Designing a nanobody against the RelE toxin of Fusobacterium

The surface this nanobody covers is made mostly of beta strands, bordered by loops and part of a helix, with isoleucines and tyrosines lying among positively charged lysines and arginines. It belongs to the addiction module toxin RelE from Fusobacterium, and the sequence used may represent just one domain. Nothing here is measured: the structures are predictions, and each effect comes from comparing computed interfaces.

Target sequence: MQEKTKIEIQYSTQVDKFFSKHPEIKKMFIENLKSLYASKEENRKKIDIKILKGISPKQYRMRIGDCRVIFNITRKKTKVYSIFVKKAGFRGDVYK

Starting nanobody sequence: EVQLVESGGGLVQAGGSLRLSCVASGIDASDLNMAWYRQPPGNERDWVATIVLGLIFYADSVKGRFTVSRDNAKNTLYLQMNSLEPEDTATYYCWDEDDKIWGQGTLVTVSS

A model of the two together, with the target as the first chain:
């Protein structure tokens, strides 16, 4: 019997505000995460995610058009992952 | 407790291939937040690749040449290294990001 992986998403205050102003970007971010989770393959070629080097804990950046969303991923327990969405913004603004 | 044991290192000619193994215990291989690192002689450990939530990421220096895979039945993470260059000479480690556990390392030497 296979247990499904559970993903819990939390948002920083900055991201809550950004996504309230840009609800379509929030929708696309969530849909992209769902497609990564639902896929049979470990490689997901259509979604633009990079790991940000030299940062601990590891941070990931998803690109959605001109928007960048920075988040981290933690395994809390078997088959349960937490995603904290730390920052969202357009291009250079997200890295400030 | 989580334990990681690397193997598969050795001496190989430039242009050759090796496959490294990282056998995990205390954690299910299907449930990994892990990375491969390497430490060239006399240098710091450098990130090579990460696997998390079925996503796989590579350092630019190895992209296209190295491939991460796993075998859940054997609870093993693999690093397939192709088109090896002398600059790939290093001790290779697997790392569990959430438990903060290193393996012992396996030495890869790539000769000209």

Residues are numbered sequentially along each chain, without an antibody numbering scheme. All mutations are in the binder, and CDR1, CDR2 and CDR3 are its recognition loops. Each mutant is built on the running best and compared with it, beginning with the starting nanobody.

1. Q: What does p.Ile27Asn do in CDR1? A: It is predicted to weaken binding, and the starting design remains the running best. The binder's Ile27 rests against the target's Arg75, whose long side chain offers a nonpolar stem as well as a charged tip. Small, polar asparagine is probably a poorer partner for that stem, although the mutant's pose is too uncertain to show what happens.

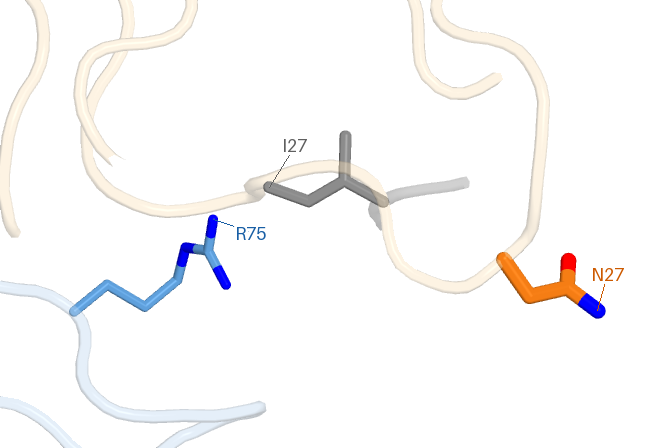
The p.Ile27Asn mutant is laid onto the earlier pose beside target Arg75, with the old side chain gray, the new one orange and the target's residues blue. These views use one predicted model apiece and draw its polar contacts as dashes; some don't hold up in repeat predictions, and the text doesn't count them.

2. Q: How does p.Phe57Leu fare in CDR2? A: The predicted effect is positive, and this mutant becomes the running best. Leucine lies against the same target residues as phenylalanine: Ile49, Lys50, Ile51 and Tyr60. Elsewhere, the binder's Asn33 gains a hydrogen bond to the backbone of target Ile73, and the binder's Leu55 meets target Tyr60. The smaller side chain may keep the patch covered while letting the loops settle closer.

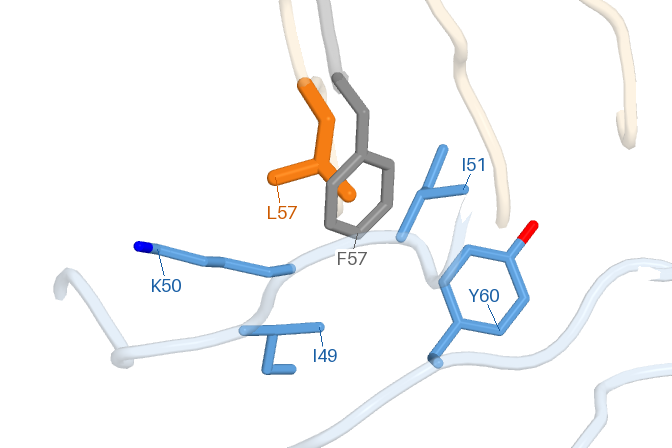
Close-up of p.Phe57Leu with target Ile49, Lys50, Ile51 and Tyr60.

3. Q: What follows from p.Leu32Ala in CDR1? A: The mutant ranks lower and is set aside. Leucine only grazes the target's Tyr81, and alanine only grazes its Arg75. However, the binder's Asn33 loses its new hydrogen bond, and its Asp98 no longer packs against target Thr74. A bulky side chain at position 32 may help brace the loop and position nearby residues.

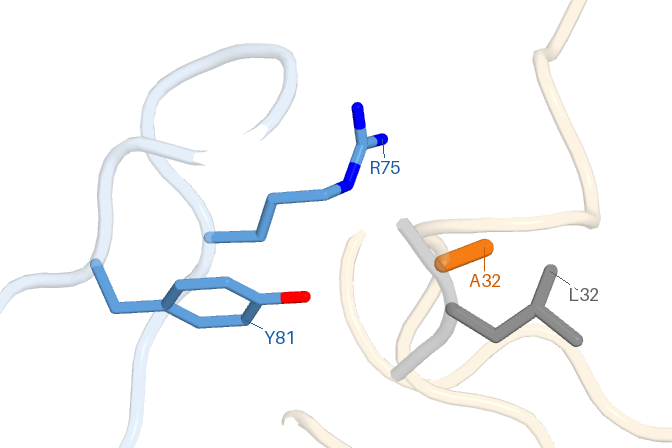
Close-up of p.Leu32Ala with target Arg75 and Tyr81.

4. Q: What is the effect of p.Thr50Glu in CDR2? A: A large predicted loss, so threonine stays. The binder's Thr50 makes light contact with the target's Ile51, Lys58 and Tyr60, and the mutant has no dependable pose. Glutamate might seem a natural partner for the lysine, but a longer, charged side chain may be hard to accommodate between partly nonpolar surfaces.

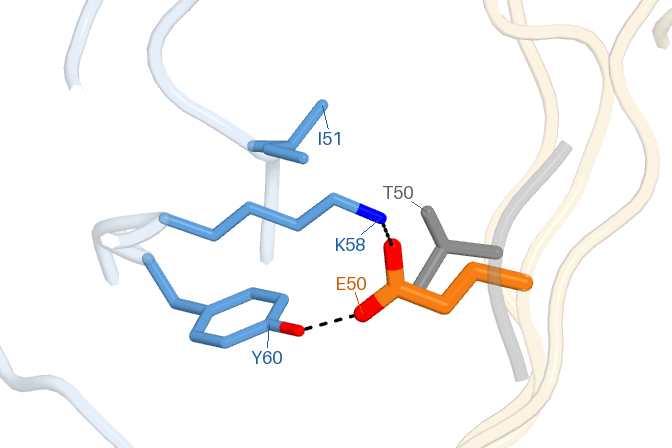
Close-up of p.Thr50Glu with target Ile51, Lys58 and Tyr60.

5. Q: How does p.Val52Ile in CDR2 compare? A: It ranks far lower and is dropped. Valine sits against the target's Tyr60 and Ile73, whereas isoleucine touches Ile73 and Tyr81. The binder's Asn33 and Leu53 both lose their contacts with target Ile73. The site seems tight enough that one extra carbon displaces the surrounding residues.

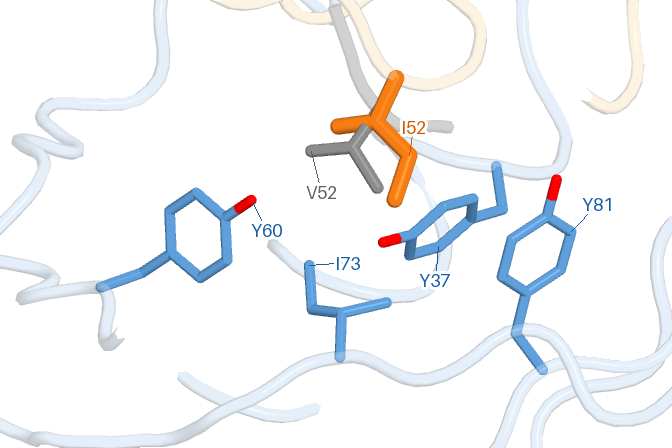
Close-up of p.Val52Ile with target Tyr37, Tyr60, Ile73 and Tyr81.

6. Q: What happens with p.Leu57Ile in CDR2? A: It is predicted to diminish binding, so leucine is retained. Isoleucine still reaches the target's Ile51 and Tyr60 but gives up Ile49 and Lys50. The two side chains have the same atoms, which points to shape: isoleucine branches closer to the backbone and apparently covers this patch less well.

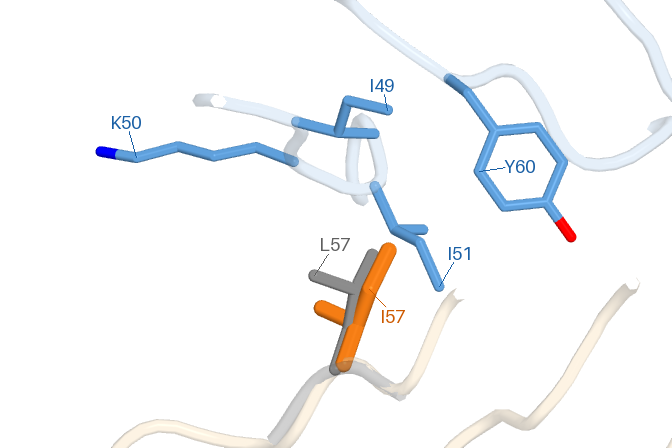
Close-up of p.Leu57Ile with target Ile49, Lys50, Ile51 and Tyr60.

7. Q: Where does p.Met34Ala in CDR1 rank? A: It ranks higher and becomes the running best. Neither methionine nor alanine keeps any consistent contact with the target. The binder's Val52 picks up the target's Tyr81, while the binder's Leu53 leaves target Ile73. Position 34 usually points into a nanobody's core, so the effect may be an indirect shift of the loops, but the contacts do not really explain it.

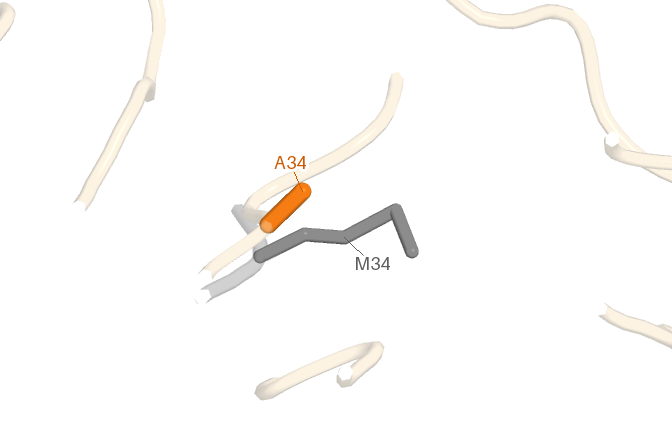
Close-up of p.Met34Ala, with no target residue near enough to be drawn.

8. Q: What comes of p.Asp31Glu in CDR1? A: The predicted effect is negative, and aspartate stays. The binder's Asp31 nestles against the target's Arg75, Thr78 and Lys79, with hydrogen bonds to the Lys79 backbone and from its own backbone to Arg75 and Tyr81. Glutamate keeps these bonds and adds a salt bridge to Lys79, but stops packing against Arg75 and Thr78. The binder also loses Val52's contact with target Tyr81 and Asp96's salt bridge with target Arg75. The longer side chain seems to cost more in fit than the new charge pair returns.

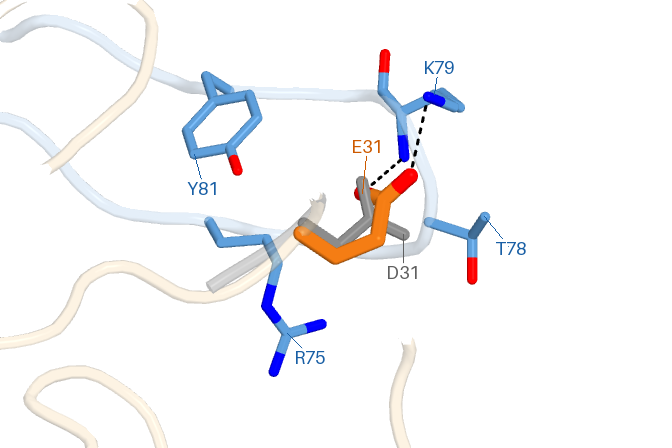
Close-up of p.Asp31Glu with target Arg75, Thr78, Lys79 and Tyr81.

9. Q: What do p.Ser30Arg in CDR1 and p.Leu57Glu in CDR2 do together? A: They are predicted to weaken binding greatly, and neither is kept. The binder's Ser30 brushes the target's Lys79, which could repel an arginine. Glutamate at 57 would put a charge where leucine covers the largely nonpolar patch around target Ile49, Ile51 and Tyr60. No reliable pose emerges, and either mutation or both could be responsible.

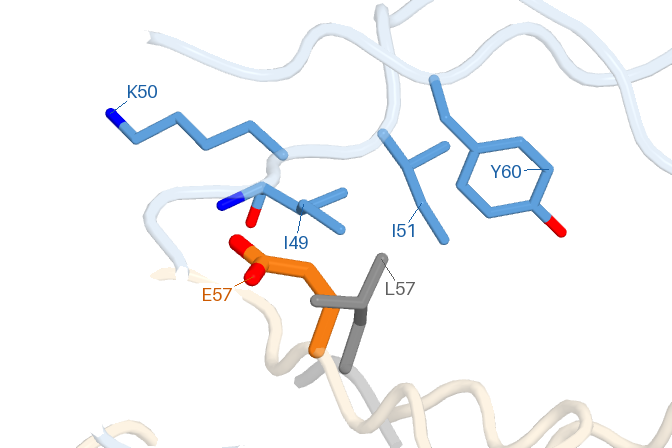
Close-up of p.Leu57Glu with target Ile49, Lys50, Ile51 and Tyr60.

10. Q: How does p.Asn33Glu fare in CDR1? A: The predicted effect is strongly negative, leaving the running best unchanged. The binder's Asn33 hydrogen bonds to the backbone of target Ile73, and an asparagine amide can both donate and accept such bonds. Glutamate is longer, charged and unable to donate, so it plausibly cannot do the same job. The mutant's placement on the target is too uncertain to check this.

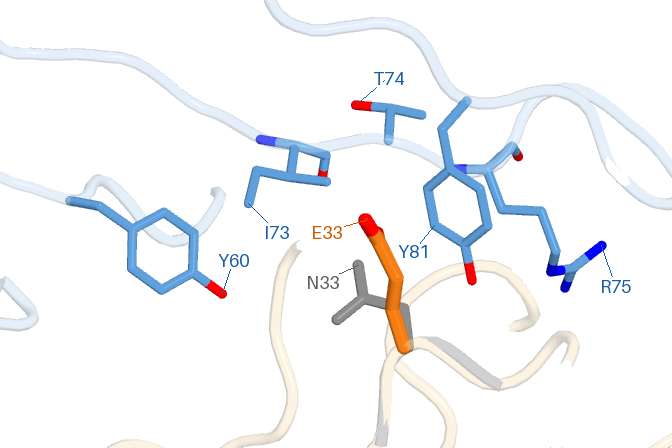
The p.Asn33Glu mutant is laid onto the earlier pose beside target Tyr60, Ile73, Thr74, Arg75 and Tyr81.

11. Q: What results from pairing p.Asp31Ser in CDR1 with p.Leu57Asn in CDR2? A: The pair ranks much lower and is discarded. Serine removes the charge and some of the reach of the binder's Asp31 beside target Arg75 and Lys79. Asparagine replaces leucine's nonpolar contact around target Ile49 and Tyr60 with a polar group. Both could be harmful, but their effects cannot be separated, and the prediction settles on no clear pose.

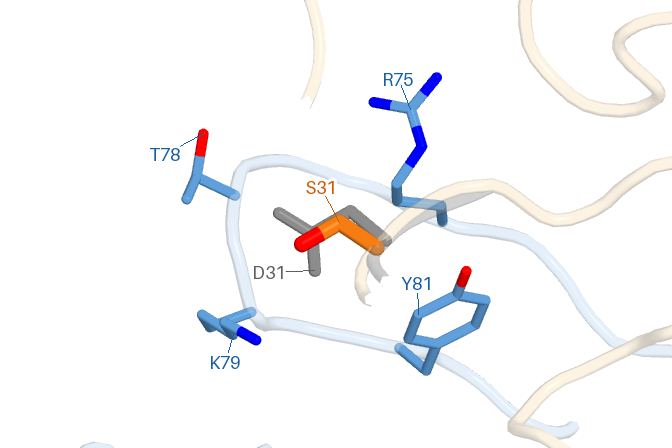
The mutant carrying p.Asp31Ser is laid onto the earlier pose beside target Arg75, Thr78, Lys79 and Tyr81.

12. Q: What about p.Asn33Tyr in CDR1 with p.Asp96Ser in CDR3? A: The result is a predicted loss, and neither goes forward. Tyrosine packs against the target's Tyr60 and Ile73 and hydrogen bonds to Tyr60, but lacks asparagine's bond to the Ile73 backbone. Serine gives up Asp96's salt bridge with target Arg75 and finds no lasting contact. The ring's new contacts apparently fail to compensate, though it is unclear which mutation costs more.

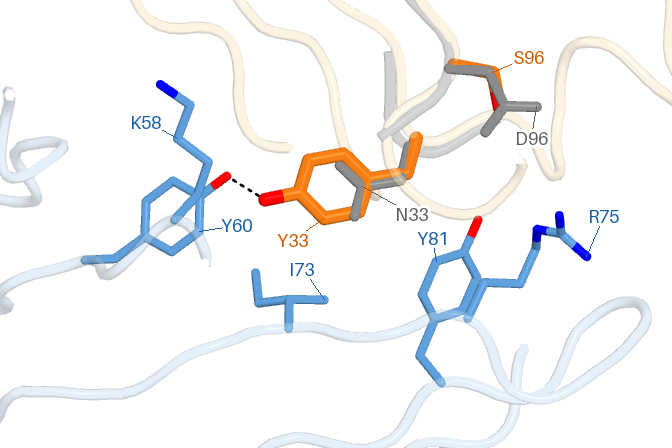
Close-up of p.Asn33Tyr and p.Asp96Ser with target Lys58, Tyr60, Ile73, Arg75 and Tyr81.

13. Q: What does p.Thr50Gly do in CDR2? A: It is predicted to diminish binding sharply and is not adopted. In the running best, the binder's Thr50 hydrogen bonds to the target's Lys58. Glycine has no side chain to make that bond and may also loosen the strand leading into CDR2; its mutant has no trustworthy pose. Together with the glutamate result, this suggests a site suited to a compact, neutral side chain.

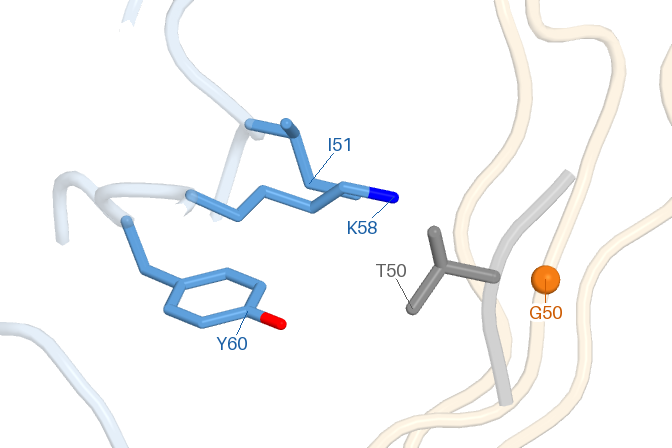
Close-up of p.Thr50Gly with target Ile51, Lys58 and Tyr60.

14. Q: How does p.Asn33Ile in CDR1 compare? A: It brings a large predicted loss, so asparagine remains. Isoleucine packs against the target's Ile73, Thr74 and Tyr81, and the binder's Val52 regains target Tyr60, but the hydrogen bond to the Ile73 backbone is gone. The binder's Ile27 also parts from target Arg75, and its Asp31 from target Lys79. Every replacement at 33 so far is consistent with asparagine helping to hold CDR1 in place in a way that extra packing does not.

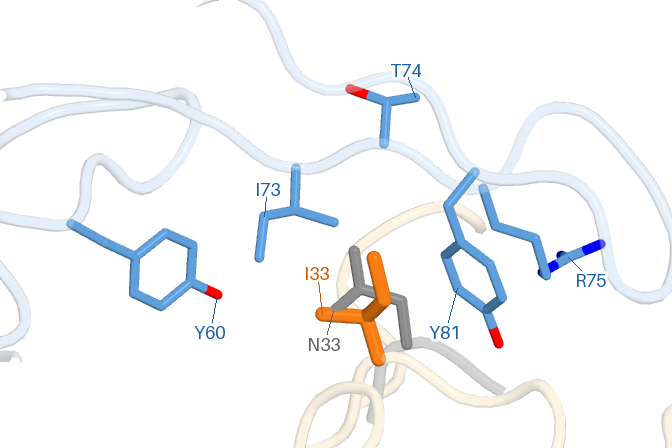
Close-up of p.Asn33Ile with target Tyr60, Ile73, Thr74, Arg75 and Tyr81.

15. Q: What follows from p.Asp31Gln in CDR1 with p.Leu53Phe in CDR2? A: The mutant ranks far lower, and the running best stands. Glutamine keeps the links to target Lys79 and Tyr81 but loses aspartate's contacts with Arg75 and Thr78. Phenylalanine retains leucine's contacts with target Ile7 and Tyr81 and adds Tyr37 and Ile73. The binder's Thr50 now packs against target Ile51, while its Val52 leaves target Tyr81. Losing the grip on Arg75 or crowding by the ring could each explain the result.

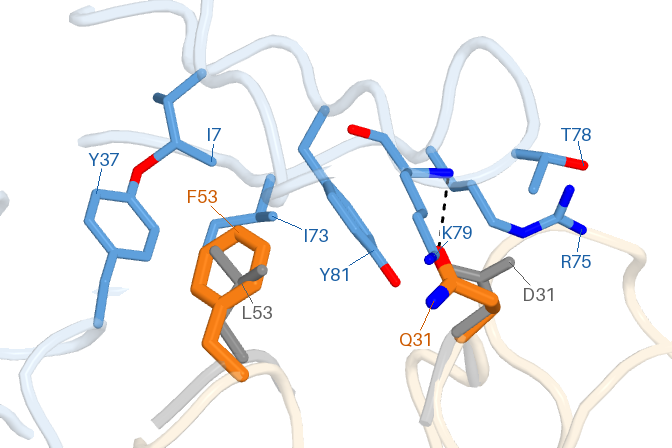
Close-up of p.Leu53Phe and p.Asp31Gln with target Ile7, Tyr37, Ile73, Arg75, Thr78, Lys79 and Tyr81.

16. Q: What do p.Leu32Ile in CDR1 and p.Gly54Asp in CDR2 do together? A: They are predicted to strengthen binding, and both enter the running best. Where leucine only grazed the target's Tyr81, the backbone of the binder's Ile32 hydrogen bonds to it. Position 54 trades a backbone hydrogen bond with target Arg44 for packing and a backbone-to-backbone bond with target Leu36. The binder's Asp31 gains a salt bridge to target Arg75 and a side-chain hydrogen bond to Tyr81, while its Asp96 and Asp99 lose their salt bridges to Arg75. Both loops may be better seated, but neither mutation can be credited alone.

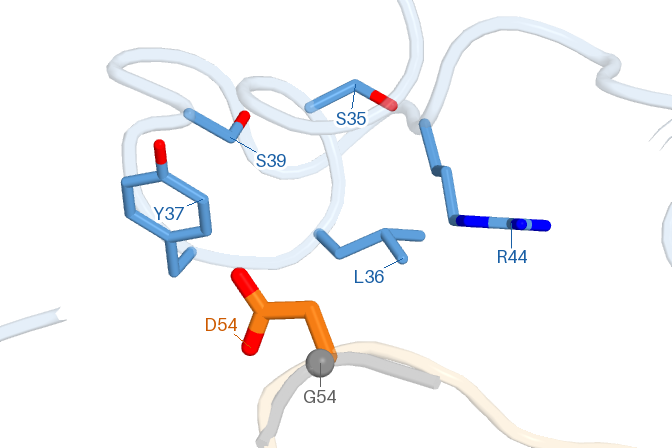
Close-up of p.Gly54Asp with target Ser35, Leu36, Tyr37, Ser39 and Arg44.

This last mutant is the best overall. It carries p.Leu32Ile, p.Met34Ala, p.Gly54Asp and p.Phe57Leu, ranks far higher than the starting nanobody, and has a confidently predicted interface.

Final nanobody sequence: EVQLVESGGGLVQAGGSLRLSCVASGIDASDINAAWYRQPPGNERDWVATIVLDLILYADSVKGRFTVSRDNAKNTLYLQMNSLEPEDTATYYCWDEDDKIWGQGTLVTVSS

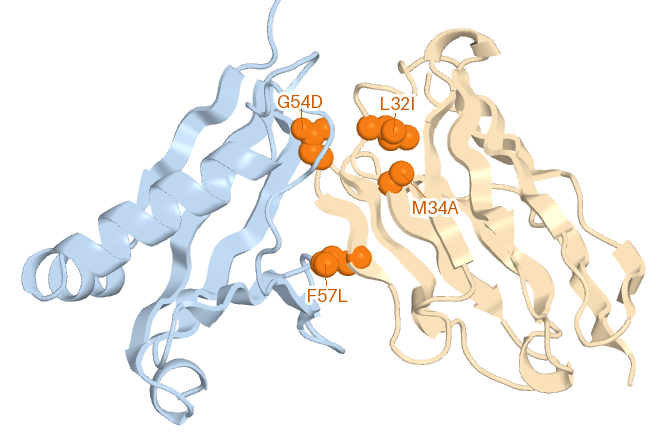
The whole final complex, with the target pale blue, the binder pale orange and the side chains that differ from the start shown as orange spheres.

So what does this target want from a binder? Around the target's Arg75, Lys79 and Tyr81, the predictions favor a nonpolar side chain at binder position 27, a short acidic one at 31 and a bulky aliphatic one at 32. They also favor asparagine at 33, bonded to the target's Ile73 backbone, and threonine at 50. The binder's Asp98 adds contacts with target Thr74 and Arg75, and its framework Tyr37 and Trp47 meet target Lys58 and Ile51, though these three positions are untested.

Across the target's nonpolar surface, from Ile49 and Tyr60 to Ile73 and Tyr81, the predictions favor closely fitting aliphatic side chains, notably valine at binder position 52 and leucine at 57, alongside the unchanged Leu53 and Leu55. Alanine at 34 seems to help indirectly, and aspartate at 54, tested only with Ile32, meets target Leu36.

The predictions argue against lengthening binder residues 31 or 52, trimming 32 or 50, and replacing Asn33. Polar residues at 57 also look risky, though they appear only in paired mutations. Above all, avoid assuming that the target's positive charges welcome any acid: glutamate at 31, 33 or 50 is predicted to weaken binding, which suggests that fit matters more here than charge alone.